# Antibody mutants against an archaeal AsnC/Lrp protein

The target is a transcription regulator AsnC/Lrp ligand binding domain-containing protein from unclassified Theionarchaea, possibly a single domain of it.

Target sequence: MNYYFMLYAYILLTVRIGMLKQVLDQVKSMEEVVTAEAITGPYDMIVYVAVDGLTQLTDTLLHKIGKVDGITETLTLVAVEL

Starting antibody Fv: VH: QVQLQESGPGLVKPSETLSLTCTVSGFIMPALPYHWVRQAPGKGLEWLGVITHNGKTYYNTPFTSRLTISVDTSKNQFSLKLSSVTAADTAVYYCARAEFNAIDHWGQGTLVTVSS VL: EIVLTQSPDFQSVTPKEKVTITCRASQSVDSYLHWYQQKPDQSPKLLIKHASTLQSGIPSRFSGSGSGTDFTLTINSLEAEDAATYYCQQRLFVPLTFGQGTKLEIK

This is the structural model for those sequences.
């Protein structure tokens, strides 16, 4: 059975002081990233990603986002289809 | 705001390859799936295929041997090649983008006529 | 391949009336069904996604319902600008498929 499904998620980041621009530029360069913006409030950045499923989301979090110097916390919010 | 524009020859000879390009407006092509859909004159919509953000393609069954969808992110473009065309391939061709698994942006469409 | 069968193929409708268009899938597509509007000489436009979610910018007189195999697009109080062809589309299974279309005209 050949299913078609894209998974979408928002990733909220906190960023070490003084590193916001470098982190934003690096995150925007990633294939999985649809948009990224600096924001106000308890987090410093919101990243919108599109991936082929949970495995690719996990890989993006661990091996791309997780390797960016300056990111201190992440919170991942998977978009649901209602 | 993302905008899509189809371009390519409007007339193609039978047995040749139909080649179209879709240009995505913006500085960076969004990492979202892009589709080709066609509509023969006076007929309904027919899905041709999709290319996902990581270059994976899915094609409609009757086109698996003739259709190639590809992307060039450096040019903000994706393309369609349909080989061995016949008069049955005469249609308006739309490029389109999906977000949240629904096609939410469509190009204006370009008519391609297959004729001697 | 999932066949989507729309009813009716064509309907002539008086303004302000309620219009109901149905789409039946040959097997369950859960809620992974979308509705598009196409006016003459224009590109399709997304109206309803995921069976019942109204796309941003679409008037609230449009609504969708259903799941599984039976889906309905409803236009409450038809406007003249709603004269168009309407298509359902499933996206759960490859190949993605469209219904044959329902053409609405104004009396």
């Amino acid at each position: 059975m050949n299913y078609y499904f894209m998974l979408y998620a928002y990733i909220l980041l906190t960023v070490r002081i003084g590193m916001l621009k470098q982190v934003l530029d690096q995150v925007k360069s990633m294939e999985e990233v649809v948009t990224a913006e600096a924001i106000t409030g308890p987090y410093d950045m919101i990243v919108y990603v599109a991936v082929d499923g949970l495995t690719q989301l996990t890989d993006t979090l661990l091996h791309k986002i997780g390797k960016v110097d300056g990111i201190t916390e992440t919170l991942t919010l998977v978009a649901v289809e209602l | 705001q993302v905008q899509l524009q189809e371009s390519g020859p409007g007339l193609v000879k039978p047995s040749e390859t139909l080649s179209l390009t879709c240009t995505v407006s913006g500085f960076i092509m969004p990492a979202l799936p892009y589709h080709w859909v066609r509509q023969a004159p006076g007929k309904g919509l027919e899905w041709l295929g999709v290319i996902t953000h990581n270059g994976k393609t899915y094609y409609n069954t009757p086109f698996t041997s003739r259709l190639t969808i590809s992307v060039d992110t450096s040019k903000n473009q994706f393309s369609l090649k349909l080989s061995s065309v016949t008069a049955a391939d005469t249609a308006v061709y739309y490029c389109a983008r999906a977000e949240f698994n629904a096609i939410d942006h469509w190009g204006q469409g370009t008519l391609v006529t297959v004729s001697s | 391949e999932i066949v989507l069968t729309q009813s009716p193929d064509f309907q002539s409708v008086t303004p302000k009336e309620k219009v109901t268009i149905t789409c039946r899938a040959s097997q369950s597509v859960d809620s992974y069904l979308h509705w598009y509007q196409q006016k003459p000489d224009q590109s399709p436009k997304l109206l309803i996604k995921h069976a019942s979610t109204l796309q941003s910018g679409i008037p609230s007189r449009f609504s969708g319902s259903g799941s599984g195999t039976d889906f309905t697009l409803t236009i409450n109080s038809l406007e003249a600008e709603d004269a168009a062809t309407y298509y359902c589309q499933q996206r759960l299974f490859v190949p993605l498929t469209f219904g044959q279309g329902t053409k609405l005209e104004i009396k």

The prefixes H: and L: mark the antibody's heavy and light chains, and unprefixed residues belong to the target. Numbering runs sequentially along each chain. All structures and outcomes here are computed, so they are plausible but untested by experiment.

In the starting design, CDR-L3 lies along the target's N-terminal loop, where L:Leu92 and L:Val94 pair backbones with Tyr4 and Asn2. CDR-H1 and CDR-H3 cover the strand residues Tyr8, Val34 and Tyr48, while CDR-H2 reaches Met6, Asp52 and Gln56. Near the target's C-terminus, both chains gather around Glu81.

Each mutant is made from, and compared with, the incumbent: the best design so far.

## 1. H:P33L + H:N101G

What follows from removing a CDR-H1 proline and a CDR-H3 side chain?

Prediction: The mutant scores far below the starting design, which stays the incumbent. H:Pro33 originally rests on Met6, and H:Asn101 hydrogen-bonds to Glu81 and the Met6 backbone. The mutant cannot be placed reliably. Glycine lacks the amide and both mutations could loosen their loops, so either may be responsible.

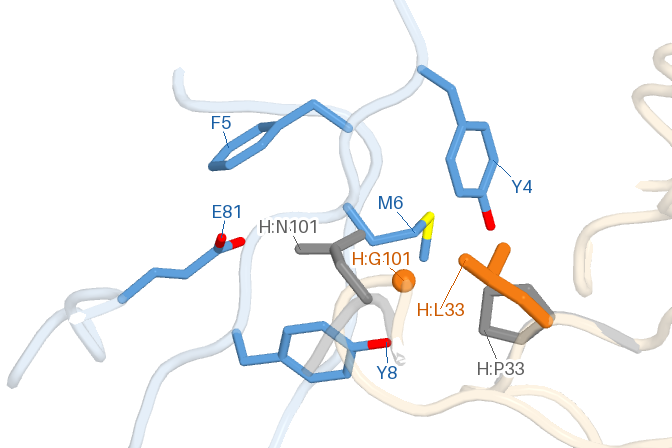
H:P33L + H:N101G laid onto the earlier pose near Met6 and Glu81, with old side chains gray, new ones orange and target residues blue. In every panel, a dashed line is a polar contact in that particular model; a bond that most other predictions lack is treated as absent in the text.

## 2. H:P30R + L:Y32R

How do arginines fare in CDR-H1 and CDR-L1?

Prediction: This pair scores above the incumbent and is carried forward. Where proline only grazes Val34, H:Arg30 lies against Ser29 and Glu31 and hydrogen-bonds to the Ser29 backbone. L:Arg32 turns simple contact with Glu81 into a salt bridge. Positive charge plausibly suits both acidic patches, outweighing the loss of CDR-H2 contacts with Met6 and Ala50.

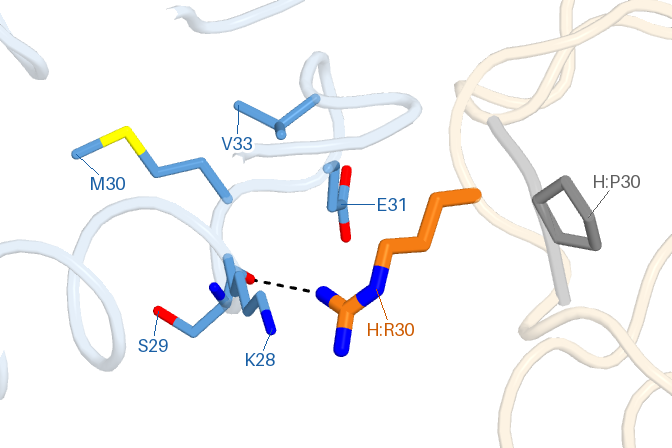
H:P30R near Ser29 and Glu31, with the old binder laid onto the new pose.

## 3. H:R30S + H:E99D

What do shorter side chains do in CDR-H1 and CDR-H3?

Prediction: They score far below the incumbent. H:Arg30 reaches the end of a target helix at Ser29, and H:Glu99 hydrogen-bonds to Tyr48. Serine and aspartate may fall short of these partners, though no dependable structure of the mutant emerges to support that inference.

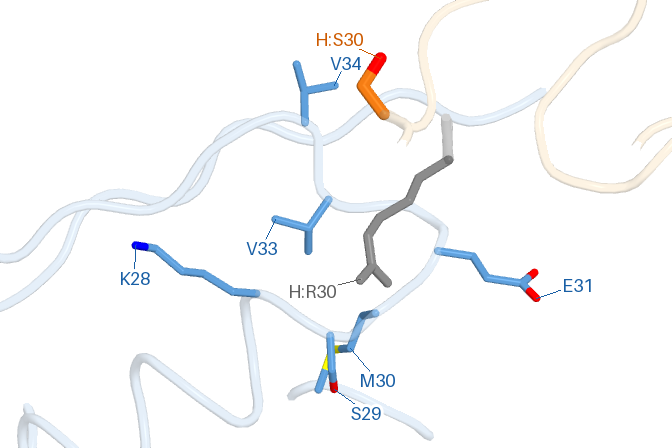
H:R30S beside Ser29, Met30 and Glu31.

## 4. H:N54K + H:A98D

What if CDR-H2 gains a positive charge and CDR-H3 a negative one?

Prediction: The mutant scores above the incumbent and replaces it. H:Lys54 gives up asparagine's hydrogen bond to Asp52 and merely brushes Glu31 and Gln56. H:Asp98, like the alanine, hardly meets the target. These contacts do not explain the gain. Elsewhere, H:Val50 and H:Thr52 settle against Tyr4, while L:Arg91 loses its salt bridge to Glu81.

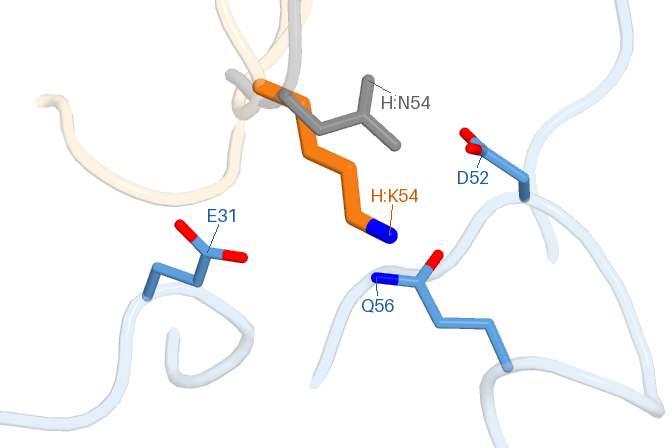
H:N54K with Glu31, Asp52 and Gln56.

## 5. H:A31H + L:F93R

How does histidine in CDR-H1 combine with arginine in CDR-L3?

Prediction: The combination scores far below the incumbent. H:Ala31 fits against Glu32 and Val34, whereas histidine bonds to the Glu31 and Val33 backbones, and neighboring H:Arg30 loses part of its hold. L:Arg93 keeps phenylalanine's contact with Tyr3 but loses Met1. The new hydrogen bonds apparently fail to repay the disturbed packing.

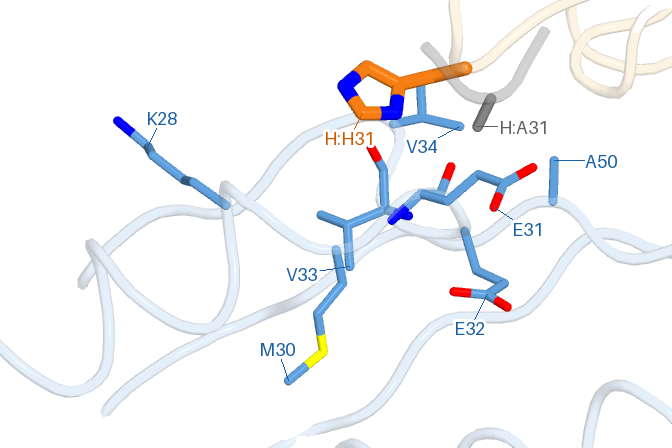
H:A31H among Glu31, Glu32, Val33 and Val34.

## 6. H:R30Y + H:F100L

What happens when CDR-H1 gains an aromatic ring and CDR-H3 gives one up?

Prediction: The result scores below the incumbent. H:Tyr30 only skims the target, without arginine's hydrogen bonds to the Ser29 and Met30 backbones. H:Leu100 keeps the backbone bond and packing with Tyr8 but loses Tyr48. Either loss could matter.

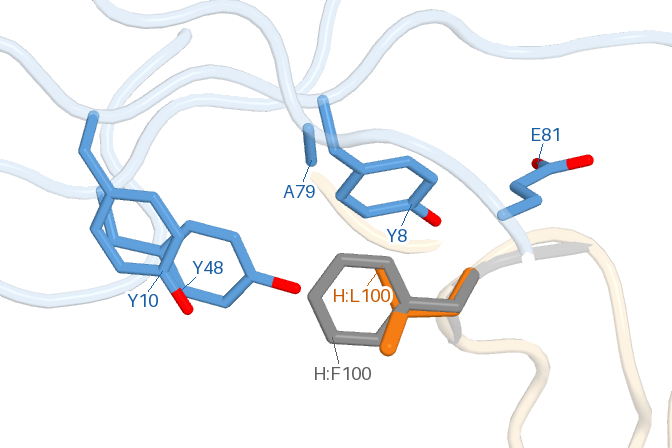
H:F100L near Tyr8 and Tyr48.

## 7. H:T52R + H:F100D

Where do arginine in CDR-H2 and aspartate in CDR-H3 leave the design?

Prediction: It scores about level with the incumbent, which is retained. H:Arg52 trades threonine's Tyr4 contact for packing against Met6, a bond to the Ala50 backbone and a salt bridge with Asp52. H:Asp100 keeps the backbone bond to Tyr8 but loses the ring's packing against Tyr8 and Tyr48. Gains and losses may cancel.

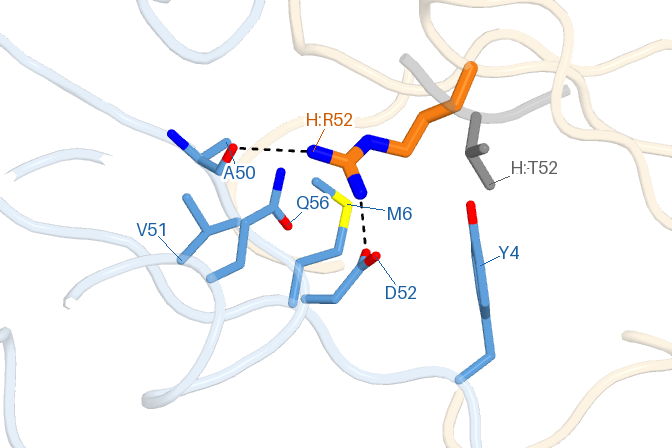
H:T52R with Met6, Ala50 and Asp52.

## 8. H:A31D + L:R91M

What comes of adding an acid to CDR-H1 and removing a charge from CDR-L3?

Prediction: This mutant scores far below the incumbent. H:Asp31 keeps Val34 but loses Glu32, perhaps through repulsion between like charges, and H:Arg30 again loses contacts. L:Met91 still lies against Tyr4, but cannot donate arginine's hydrogen bond to its backbone.

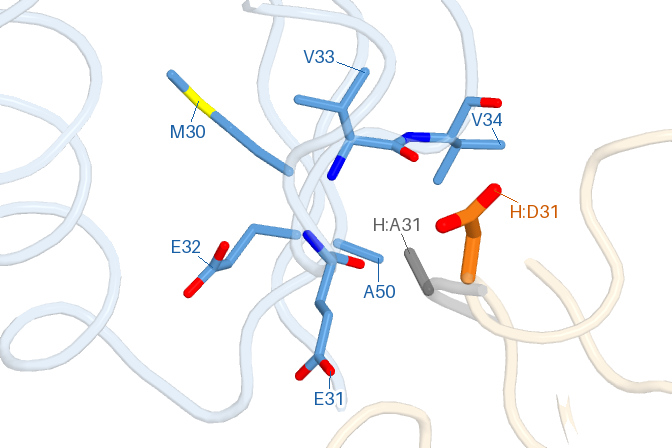
H:A31D near Glu31, Glu32 and Val34.

## 9. H:A31H + L:F93E

How does the CDR-H1 histidine fare alongside glutamate in CDR-L3?

Prediction: Again the pair scores far below the incumbent. H:His31 exchanges alanine's Glu32 contact for bonds to the Glu31 and Val33 backbones, while H:Arg30 lets go of Ser29 and Met30. L:Glu93 loses the ring's packing against Met1 and Tyr3. Histidine is shared with mutant 5, but so is the removal of L:Phe93, leaving the cause open.

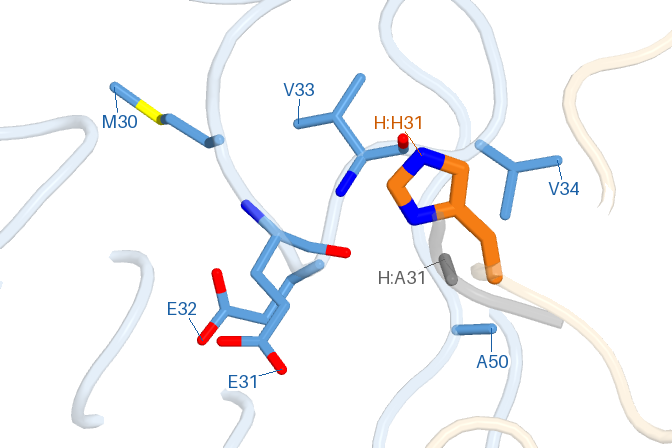
H:A31H beside Glu31, Val33 and Val34.

## 10. H:K54Y + L:R91T

What if basic residues in CDR-H2 and CDR-L3 become neutral ones with hydroxyl groups?

Prediction: The mutant scores above the incumbent, and both mutations are kept. H:Tyr54 rests against Asp52, where lysine had little contact with anything. The short L:Thr91 nearly withdraws from Tyr4 and loses the bond to its backbone, but H:Asp98 now contacts and hydrogen-bonds to that tyrosine. Removing arginine may make room for this arrangement, although neither mutation is tested alone.

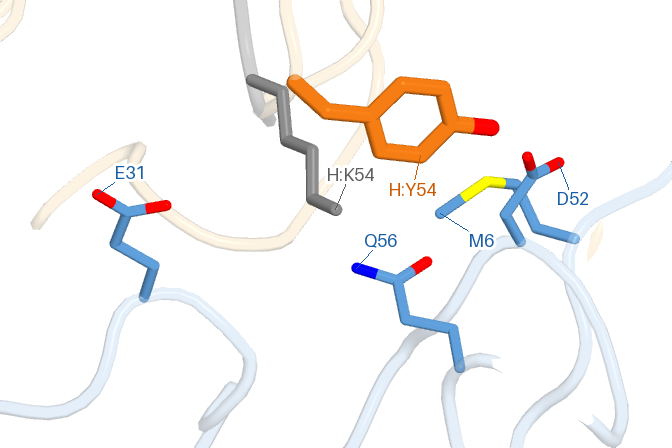
H:K54Y with Glu31, Asp52 and Gln56.

## 11. H:R30G + L:F93H

What is the effect of glycine in CDR-H1 with a polar ring in CDR-L3?

Prediction: Together they score far below the new incumbent. H:Gly30 forfeits arginine's packing against Ser29 and Glu31 and its hydrogen bond, now to the Lys28 backbone. L:His93 still meets Met1 and Tyr3. The contacts point toward the glycine, though histidine's polarity could also cost something.

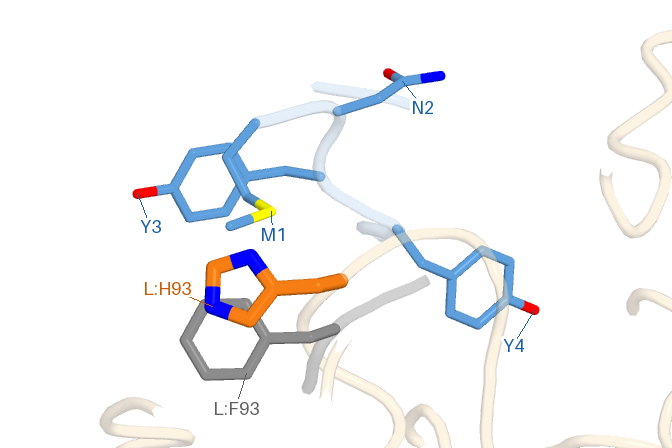
L:F93H next to Met1 and Tyr3.

## 12. H:R30Q + L:F93L

How do glutamine and leucine compare at those same positions?

Prediction: They score below the incumbent. H:Gln30 bonds to the Lys28, Met30 and Val33 backbones and keeps Glu31, while L:Leu93 retains Met1 and Tyr3. Preserving a long donor and a hydrophobic side chain may explain why the drop is milder than in mutant 11. The missing charge or ring may account for the remainder.

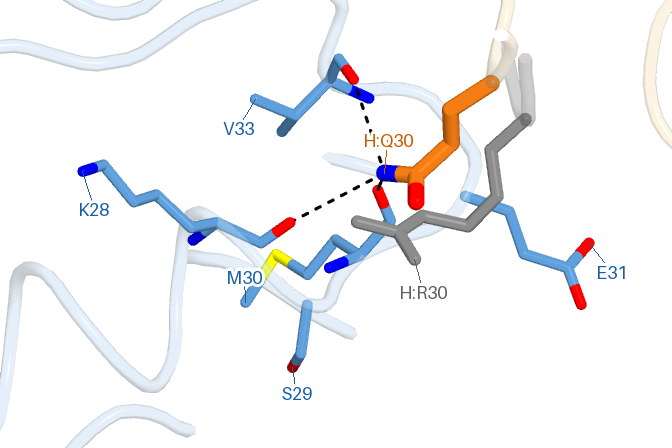
H:R30Q among Lys28, Met30, Glu31 and Val33.

## 13. H:Y54L + L:R32N

What do smaller residues do in CDR-H2 and CDR-L1?

Prediction: The design scores far below the incumbent. H:Leu54 meets Gln56 instead of Asp52. L:Asn32 makes no lasting contact, giving up arginine's salt bridge to Glu81 and bond to the Tyr4 backbone. H:Asn101 also loses its bond to Glu81, so leaving that acid short of partners is a likely contributor.

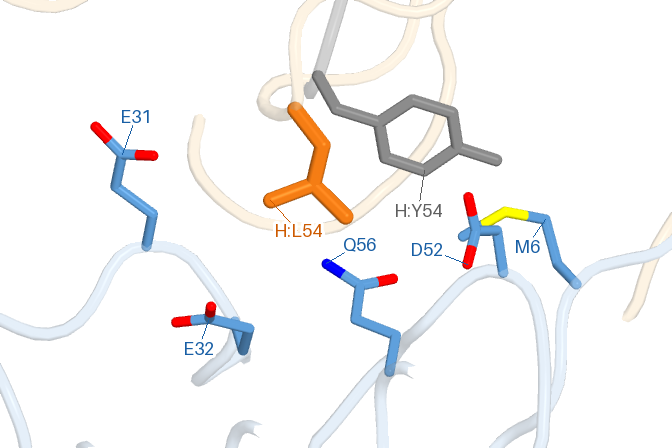
H:Y54L near Asp52 and Gln56.

## 14. H:H53R + L:F93M

What happens when rings in CDR-H2 and CDR-L3 become flexible chains?

Prediction: This mutant scores far below the incumbent. H:Arg53 adds a salt bridge to histidine's contact with Glu31, and L:Met93 keeps Met1 and Tyr3 while adding Asn2. H:Tyr58 loses Tyr4, but the contacts offer little explanation for so large a drop.

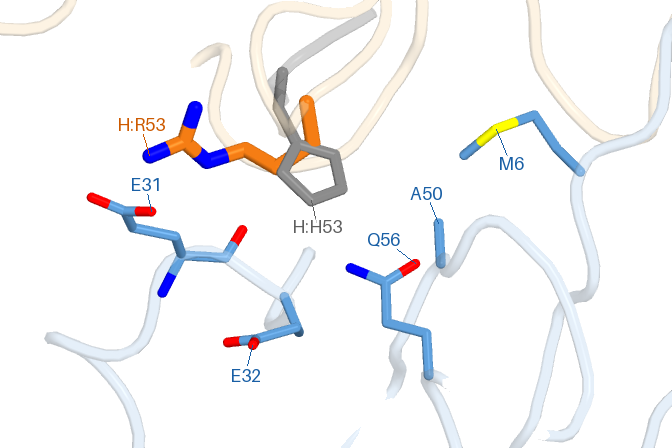
H:H53R beside Glu31 and Glu32.

## 15. H:A31H + H:H53L

How does the CDR-H1 histidine pair with leucine in CDR-H2?

Prediction: The pairing scores far below the incumbent. H:His31 leaves alanine's site at Glu32 and Val34 for Val51 and Asp52, with a backbone bond to Glu31. H:Leu53 keeps the Glu31 contact but offers the acid no polar partner. With L:Phe93 intact, suspicion of H:His31 grows, though leucine may share the blame.

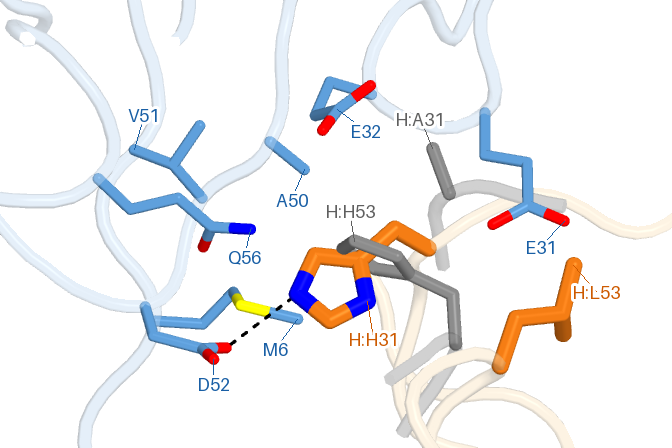
H:A31H + H:H53L with Glu31, Val51 and Asp52.

## 16. H:Y58F + L:L96Y

What if CDR-H2 sheds a hydroxyl while CDR-L3 gains a tyrosine?

Prediction: The result scores far below the incumbent. H:Tyr58 and L:Leu96 both sit against Tyr4, and the mutant has no trustworthy placement. The larger L:Tyr96 might crowd this site, or the missing hydroxyl might matter.

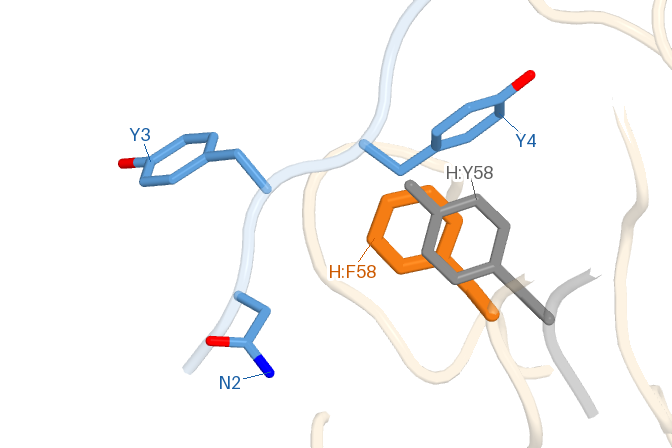
H:Y58F near Asn2, Tyr3 and Tyr4.

## 17. H:L32F + H:Y54S

How does enlarging a CDR-H1 residue while shrinking one in CDR-H2 turn out?

Prediction: It scores far below the incumbent. H:Phe32 keeps leucine's contact with Val34 but loses Tyr8, and H:Glu99 no longer lies against Tyr48. H:Ser54 replaces ring packing with a hydrogen bond to Asp52. A poorer fit over the strands, the lost ring, or both could be the cause.

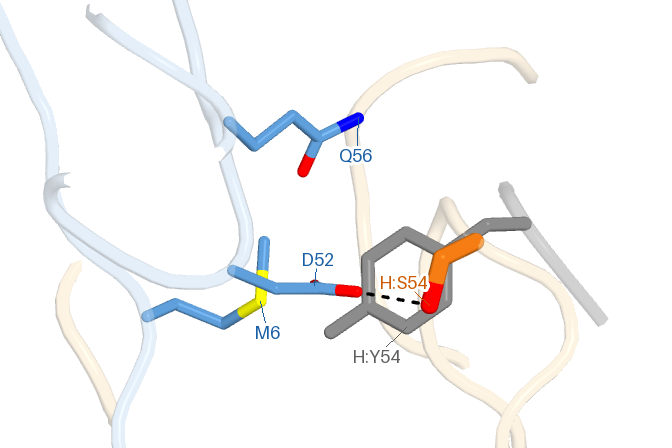
H:Y54S with Met6, Asp52 and Gln56.

## The best design

Mutant 10 is the best overall. It carries H:P30R + H:N54Y + H:A98D + L:Y32R + L:R91T and scores far above the start, with moderate confidence in its predicted interface.

Final sequence: VH: QVQLQESGPGLVKPSETLSLTCTVSGFIMRALPYHWVRQAPGKGLEWLGVITHYGKTYYNTPFTSRLTISVDTSKNQFSLKLSSVTAADTAVYYCARDEFNAIDHWGQGTLVTVSS VL: EIVLTQSPDFQSVTPKEKVTITCRASQSVDSRLHWYQQKPDQSPKLLIKHASTLQSGIPSRFSGSGSGTDFTLTINSLEAEDAATYYCQQTLFVPLTFGQGTKLEIK

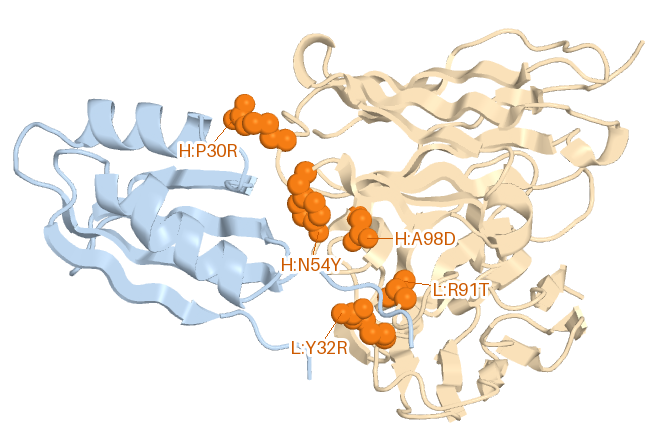
The final complex, with the target pale blue, the binder pale orange and side chains that differ from the start as orange spheres.

## What this target wants from a binder

Every mutant changes two positions, so preferences at single positions are inferences.

Along the target's N-terminal loop, the predictions favor backbone pairing by L:Leu92 and L:Val94, with aromatic L:Phe93 against Met1 and Tyr3. Tyr4 is enclosed by H:Val50, H:Tyr58 and L:Leu96, with H:Asp98 as its polar partner and a small L:Thr91 nearby. H:Pro33 and H:Asn101 hold Met6.

Over the strands, they favor small H:Ala31, aliphatic H:Leu32 and an H:Glu99 long enough to reach Tyr48. H:Phe100 supplies a backbone bond to Tyr8, but its ring appears replaceable when H:T52R accompanies the change.

At the acidic patches, they favor long, positive hydrogen-bond donors, H:Arg30 by Glu31 and L:Arg32 at Glu81, together with the rings of H:His53 at Glu31 and H:Tyr54 at Asp52.

The predictions argue against shortening those arginines, adding bulk or negative charge at H:Ala31, and enlarging H:Leu32 or L:Leu96. They also caution against trusting an extra hydrogen bond or salt bridge on its own, since several mutants gain one and still score far below the incumbent.